Nanobody mutants against the HTH rpiR-type domain-containing protein from Mesorhizobium

Target sequence: MKDAISATRPAIASSSGTASAACVPPSDLTALKQRLIGNSRALSKVVTRIARFALENPAEIAMSNGRKIANLLAVSPSSVTRFATALGFQNYAELRRFFQREVIKARQARN

Starting nanobody, numbered sequentially along the chain: DVQLVESGGGLVQAGGSLGLSCAASGTIFDIMYMGWYRQAPGKQREMVATSIFETSTVYADSAKGRFTISRDNAKNTVYLQMNSLKPEDTAVYYCNYVAYDDGDRAYEYWGQGTQVTVSS

Structure prediction before any mutation:
């Protein structure tokens, strides 16, 4: 590696460094995905596994409380909470309600 | 270590198309995000398109309907097909990978950038 690749060198100017935007939950699934991208460097591997599951199985998130998700993924309940707060939700229950709304919207759009 | 090699940039007339590619070489970890960013003169770098895991994509509003991101996991390569190009798309385009090492630490990798110039 003599190329410009660096694992520890952030080469971008911050797109907008306001941490207050991260305190507001995303308005729709596209905004949630954008929040994941913007936070990707700060998320733990465990939280990232939960995020992957949620994007791949939104109906399961919508149907399940945080304890069930923690058991399904073999992660701690605190990791499920951290997943929700990292995305700007107050807690997992608020994130769950968000997924419930998004799943309903997706079903209605198909029919 | 991971090296990102970009290709496909150049000069094109408005309305034209370009395909960008970015290949990762070296030791490959769990690559979670493969994406494209761009920076025009006097502007901040912005996300254009990102492939999240293998199953989700996000596009900037300016790219929707015109650009398509795709990935080839066997080659650790991400592509950006750009159609209906506009002078406003003129920028240096950078590929970006976010991956985990064998521990729990996330690393961000950037290419050197490739110039895309769209003439009117």

All structures and binding effects described here are model predictions, not experimental findings.

(1) Ile52Lys + Tyr100Phe is expected to reduce affinity greatly relative to the starting design, which remains the baseline. Binder Ile52 in CDR2 originally lies against target Lys33 and Ile37. Tyr100 in CDR3 contacts target Lys45 and Thr48 and hydrogen-bonds to Thr48 and the Leu43 backbone. The mutant cannot be placed reliably, but a positive charge near Lys33, loss of the tyrosine hydroxyl, or both could be responsible.

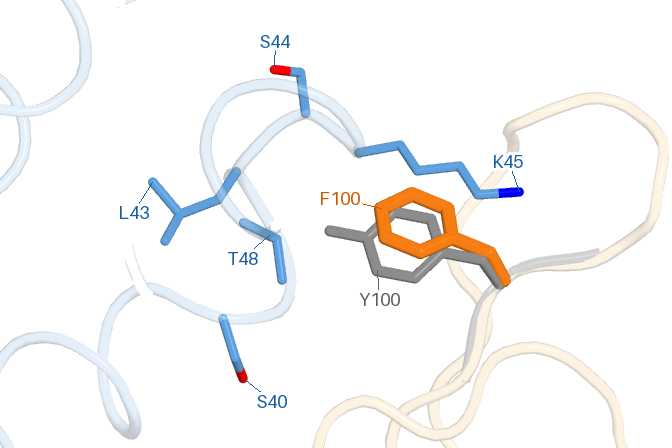
Tyr100Phe overlaid on the baseline pose, with the old side chain gray, the new one orange and target residues, including Leu43, Lys45 and Thr48, blue. Dashes in these pictures mark polar contacts in a single prediction; the discussion ignores those that don't recur across predictions.

(2) Val58Leu + Asp104Ile leaves predicted affinity about the same. In CDR2, leucine keeps valine's contacts with target Lys33, Gln34 and Ile37 and also reaches Thr30. In CDR3, isoleucine loses aspartate's hydrogen bond to the target Lys45 backbone, but binder Tyr100 gains one there, perhaps compensating. Neither replacement is kept.

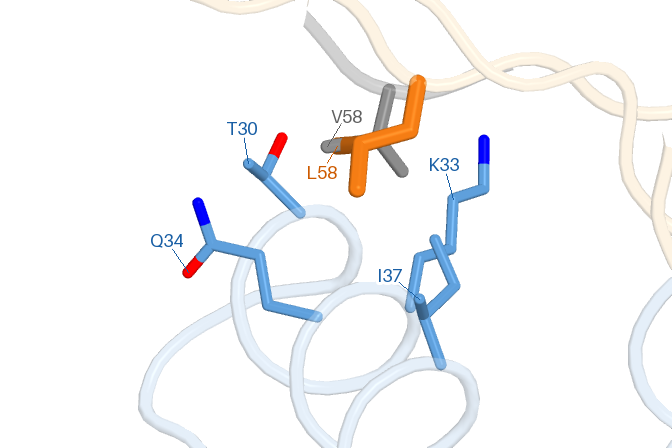
Val58Leu beside target Thr30, Lys33, Gln34 and Ile37.

(3) Met32Phe is predicted to be harmless but brings no gain and is not kept. Methionine in CDR1 touches target Thr48, while the larger ring also reaches Leu36, Ser40 and Leu43. Binder Tyr33 loses contact with Ser40 as the pose shifts, which may offset the added packing.

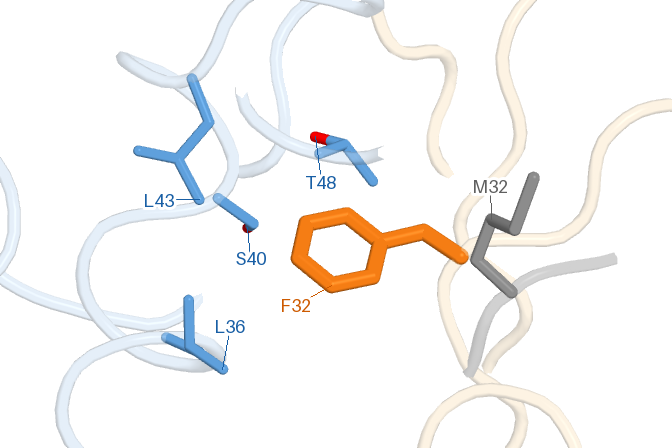
Met32Phe with target Leu36, Ser40, Leu43 and Thr48.

(4) With Ser56Tyr + Glu108Trp, predicted affinity falls sharply. In the baseline, CDR2 Ser56 touches target Lys33, and CDR3 Glu108 forms a salt bridge with target Arg41. No dependable pose emerges for the mutant. Tryptophan cannot preserve the charge pair, and either bulky ring might crowd the interface.

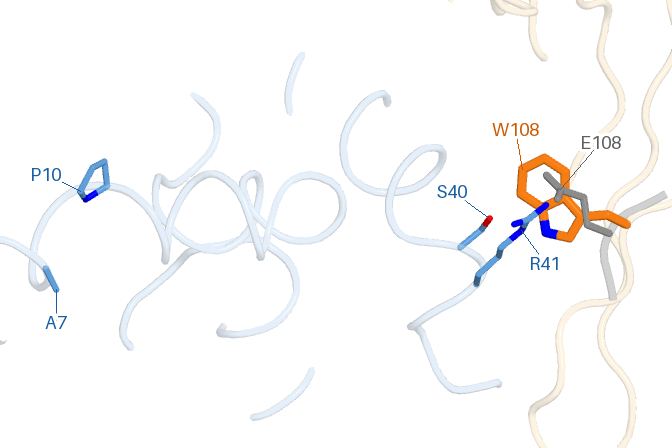
Glu108Trp with target Ala7, Pro10, Ser40 and Arg41.

(5) Thr55Val is about as likely to bind as the baseline, by the model, and is not adopted. Both similarly sized side chains rest against target Glu56, suggesting that this CDR2 hydroxyl is dispensable. Binder Ser56 gains a hydrogen bond to target Lys33 without evident benefit.

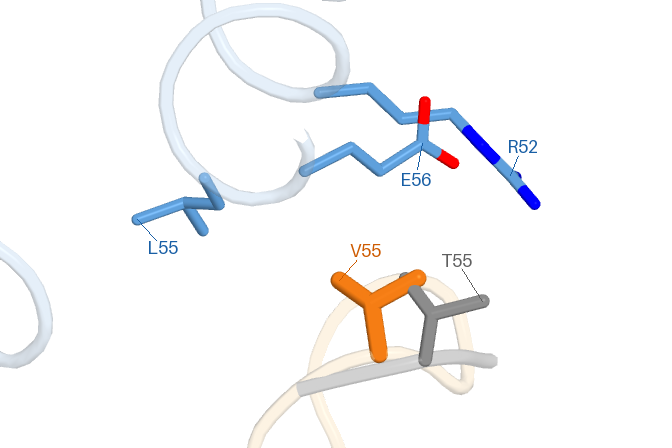
Thr55Val near target Arg52, Leu55 and Glu56.

(6) Phe53Ile is predicted to destabilize the complex. The CDR2 phenylalanine spans Thr48, Ala51, Arg52 and Leu55 along a target helix. Isoleucine retains Arg52 and Leu55 and adds Glu56 but gives up Thr48 and Ala51, while binder Thr55 loses Glu56. A smaller, branched side chain apparently covers this face less well than a flat ring.

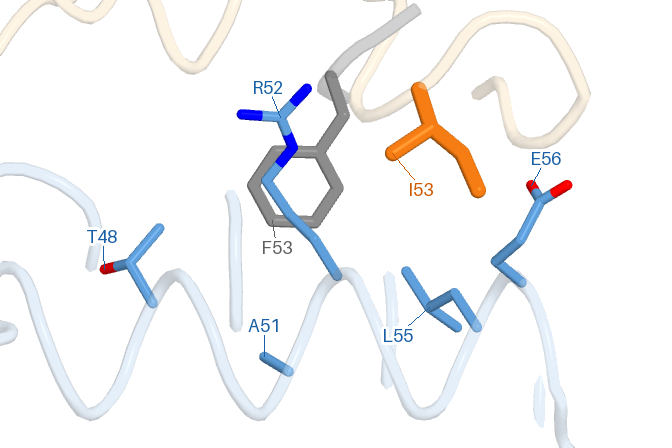
Phe53Ile against target Thr48, Ala51, Arg52, Leu55 and Glu56.

(7) Phe53Leu + Asn96Tyr is less likely to bind, by the model. It removes the binder's ring from the same target helix and enlarges a CDR3 residue that had no consistent target contact. The resulting pose is uncertain, and this mutant alone cannot separate the two effects.

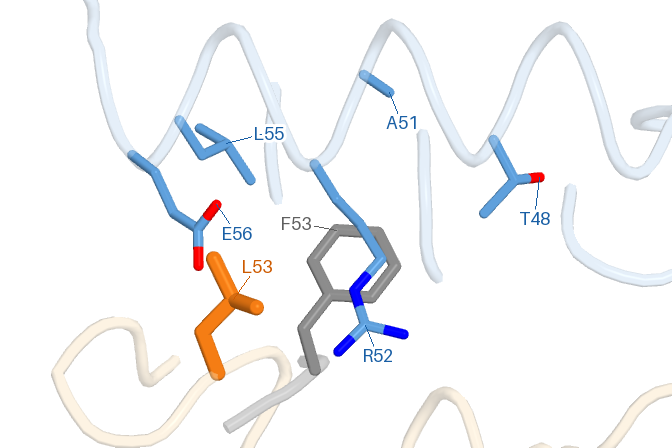
Phe53Leu near target Thr48, Ala51, Arg52 and Leu55.

(8) Phe53Asp + Tyr100Leu is predicted to be very harmful. Both original rings contact target Thr48, and the model finds no convincing arrangement for the mutant. Aspartate would bring charge to a partly nonpolar surface, while leucine cannot supply tyrosine's side-chain hydrogen bonds.

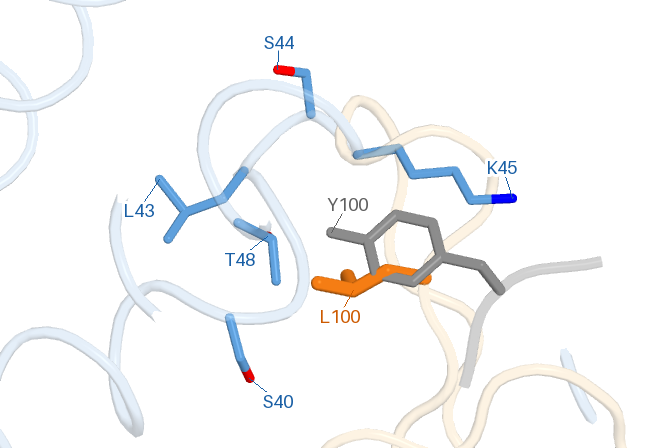
Tyr100Leu overlaid on the baseline pose near target Leu43, Lys45 and Thr48.

(9) For Thr50Ser + Phe53Arg, predicted affinity falls steeply. Baseline Thr50 in CDR2 touches target Ile37, and Phe53 lies against target Arg52 and its neighbours. The new contacts cannot be assigned, although repulsion between the arginines and reduced nonpolar packing are plausible causes.

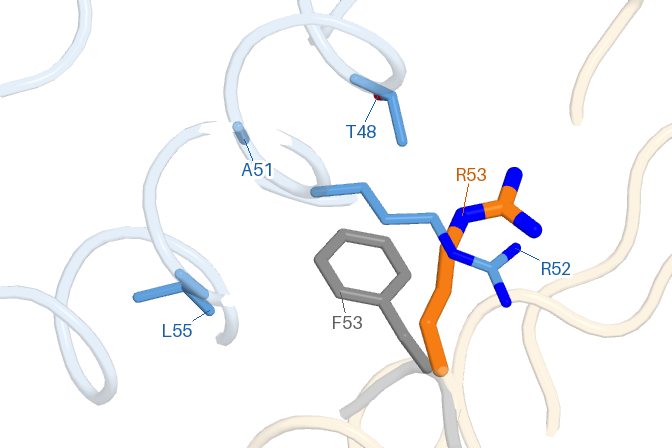
Phe53Arg overlaid on the baseline pose beside target Thr48, Ala51, Arg52 and Leu55.

(10) Ser56Glu + Val58Gln is predicted to destabilize the complex severely. Both original residues touch target Lys33, and valine also meets Gln34 and Ile37. Glutamate could in principle pair with the lysine, but no reliable pose supports this. Polar glutamine may be a poor partner for Ile37, though neither replacement is tested alone.

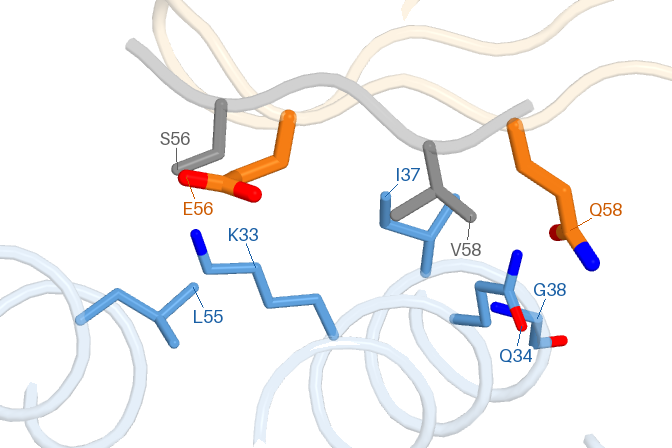
Ser56Glu + Val58Gln near target Lys33, Gln34 and Ile37.

(11) Tyr33His is expected to enhance affinity and becomes the baseline. Tyrosine in CDR1 rests against target Ile37 and Ser40, whereas histidine keeps the Ile37 contact and hydrogen-bonds to Ser40. The smaller polar ring may suit this mixed surface better. As the pose adjusts, binder Met32 reaches target Ser40 and binder Ala106 reaches target Arg41, while binder Thr55 leaves target Glu56.

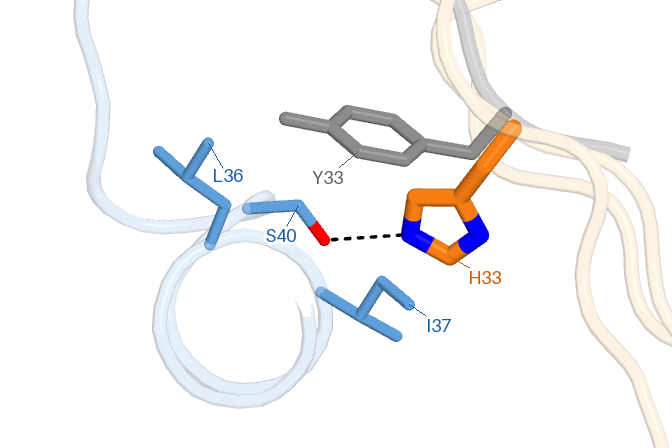
Tyr33His with target Leu36, Ile37 and Ser40.

(12) Tyr100Asp is expected to reduce affinity relative to the new baseline. Aspartate forms a salt bridge with target Lys45 but loses tyrosine's packing against Thr48 and its hydrogen bonds to Thr48 and the Leu43 backbone. Binder Met32 and Asp104 also lose contacts with Thr48 and Lys45, respectively. The charge pair seems insufficient to replace this network.

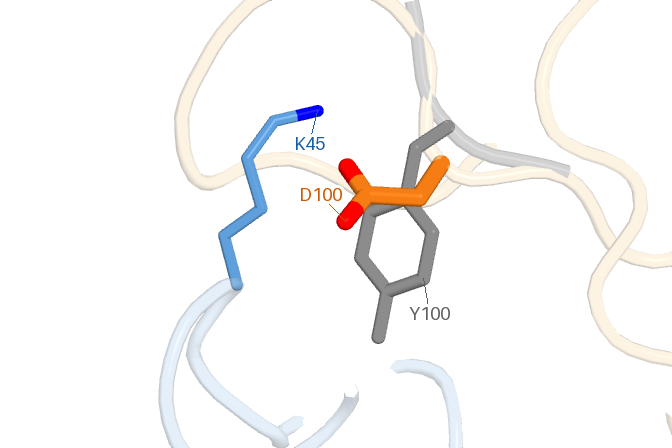
Tyr100Asp beside target Lys45.

(13) Thr50Ser on its own is predicted to be harmful. Serine still touches target Ile37, so the contacts do not explain the result. The missing methyl group or the accompanying shift in pose may loosen the fit.

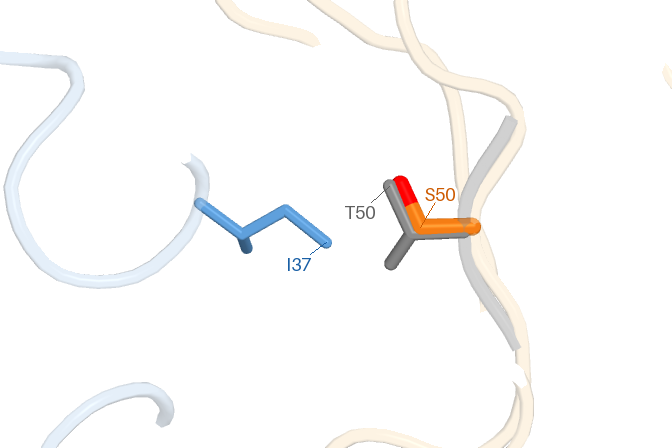
Thr50Ser beside target Ile37.

(14) By the model, Val58Tyr + Val98Ser is much less likely to bind. Baseline Val58 sits against target Lys33, Gln34 and Ile37, while Val98 in CDR3 only grazes target Ser40 and Arg41. With no trustworthy mutant pose, crowding by tyrosine and loss of nonpolar bulk at position 98 both remain possible explanations.

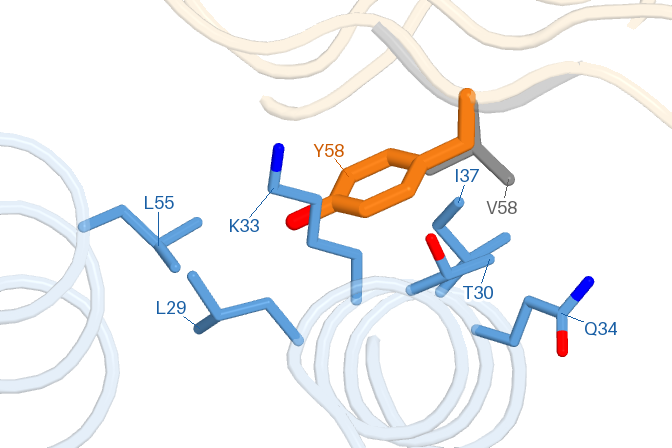
Val58Tyr overlaid on the baseline pose near target Lys33, Gln34 and Ile37.

(15) Predicted affinity falls markedly with Ile52Asp. In the current baseline, isoleucine makes a hydrophobic contact with target Ile37. The mutant's placement is unresolved, but burying a carboxylate against that side chain would probably be costly.

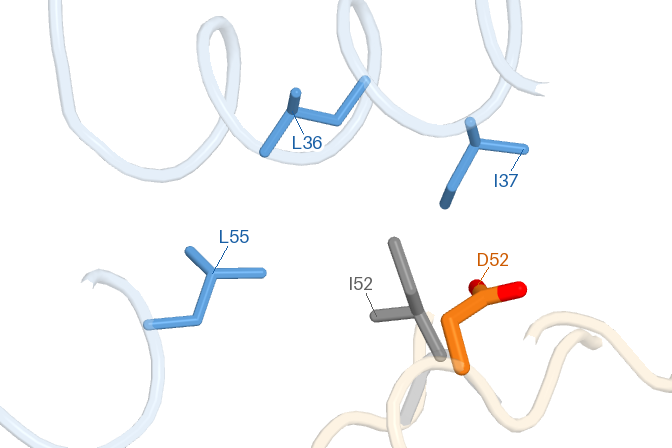
Ile52Asp with target Leu36, Ile37 and Leu55.

(16) Phe53Leu alone is predicted to destabilize the complex. Leucine retains target Ala51 and Arg52 but misses Thr48 and Leu55 at either end of the ring's footprint. The hydrogen bond from binder His33 to target Ser40 also disappears, as does the contact of binder Ala106 with target Arg41. As with isoleucine, hydrophobicity without the ring's reach appears inadequate.

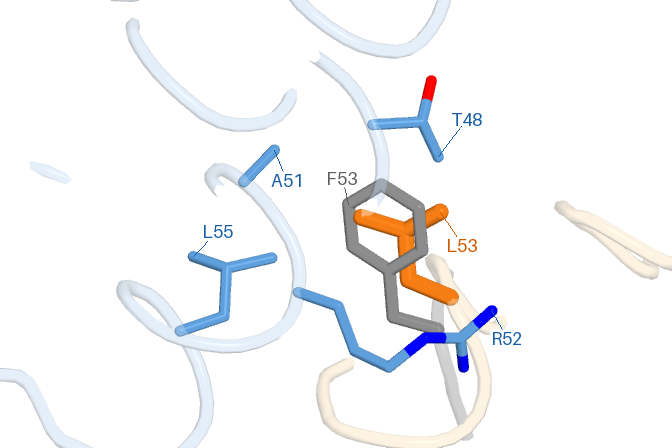
Phe53Leu against target Thr48, Ala51, Arg52 and Leu55.

(17) Ala106Ser is expected to leave affinity essentially unchanged and is not kept. Alanine in CDR3 simply touches target Arg41, whereas serine adds hydrogen bonds to its side chain and backbone. These may do little more than replace bonds to water.

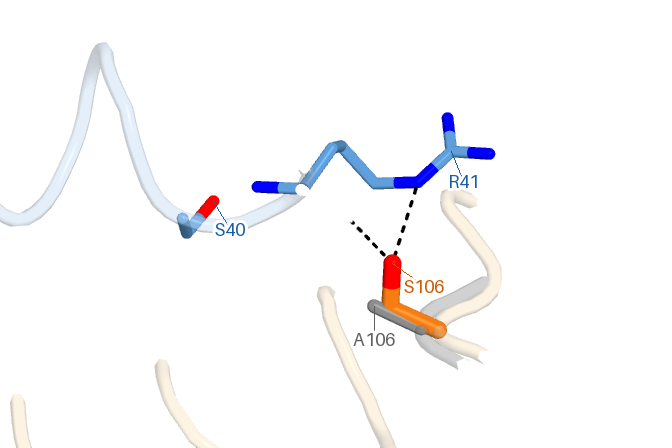
Ala106Ser near target Ser40 and Arg41.

(18) With Phe29Ser + Val98Phe, predicted affinity rises, and both replacements join the baseline. Phenylalanine at position 98 packs against target Ser40 and Arg41, which valine scarcely reached, although binder Ala106 and Glu108 lose packing against Arg41. Position 29 in CDR1 has no persistent target contact before or after. Better filling at position 98 is a plausible cause, but neither replacement is isolated.

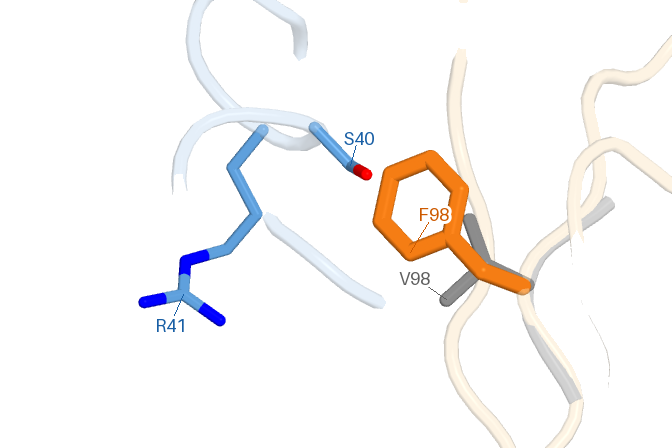
Val98Phe with target Ser40 and Arg41.

(19) Asp104Arg is predicted to be neutral and is not adopted. Aspartate in this baseline only brushes target Lys45, and arginine makes no lasting target contact. Tolerance of the charge reversal suggests that this position is peripheral.

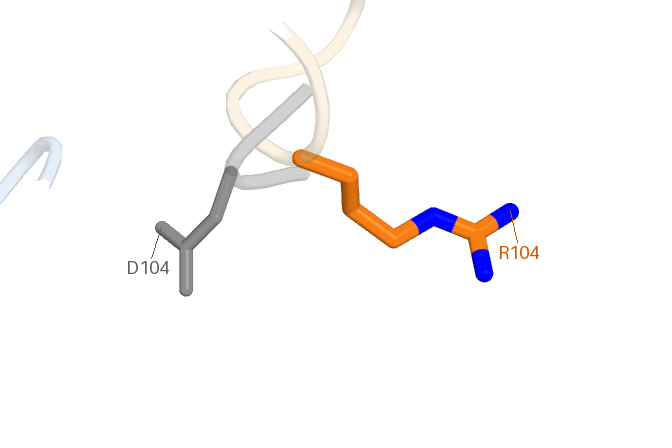
Asp104Arg, with no target residue close enough to be drawn.

The best design carries Phe29Ser + Tyr33His + Val98Phe. By the model, it is far more likely to bind than the starting nanobody, and its interface is predicted with moderate confidence.

Final sequence: DVQLVESGGGLVQAGGSLGLSCAASGTISDIMHMGWYRQAPGKQREMVATSIFETSTVYADSAKGRFTISRDNAKNTVYLQMNSLKPEDTAVYYCNYFAYDDGDRAYEYWGQGTQVTVSS

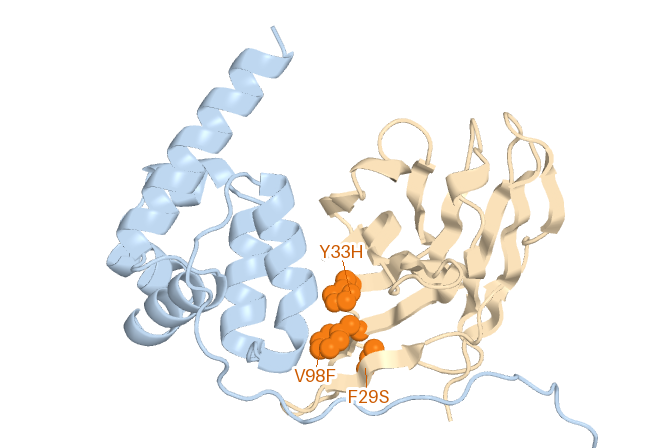
The final complex, with the target pale blue, the binder pale orange and the Phe29Ser, Tyr33His and Val98Phe side chains as orange spheres.

The predictions favor a binder that covers the target's helices with closely fitted side chains. Binder position 53 does best with phenylalanine spanning target Thr48, Ala51, Arg52 and Leu55, and position 100 with tyrosine bonding to target Thr48 and the Leu43 backbone. Around target Ile37 and Ser40, they favor binder His33, Thr50 and a modest aliphatic residue, valine or leucine, at 58. Binder position 52 appears to need a nonpolar side chain, with isoleucine meeting target Leu36 and Leu55 in the final pose. Binder Phe98 against target Ser40 and Arg41 is favored in combination with Ser29.

Binder Asp30, Glu54 and Glu108 form modelled salt bridges with target Lys45, Arg52 and Arg41, respectively, although none is tested alone. Binder positions 32, 55, 104 and 106 tolerate the replacements tried, without predicted gain. The predictions argue against charge at 52, aliphatic or charged residues at 53, trimming Thr50 to serine, and trading the Tyr100 network for a salt bridge.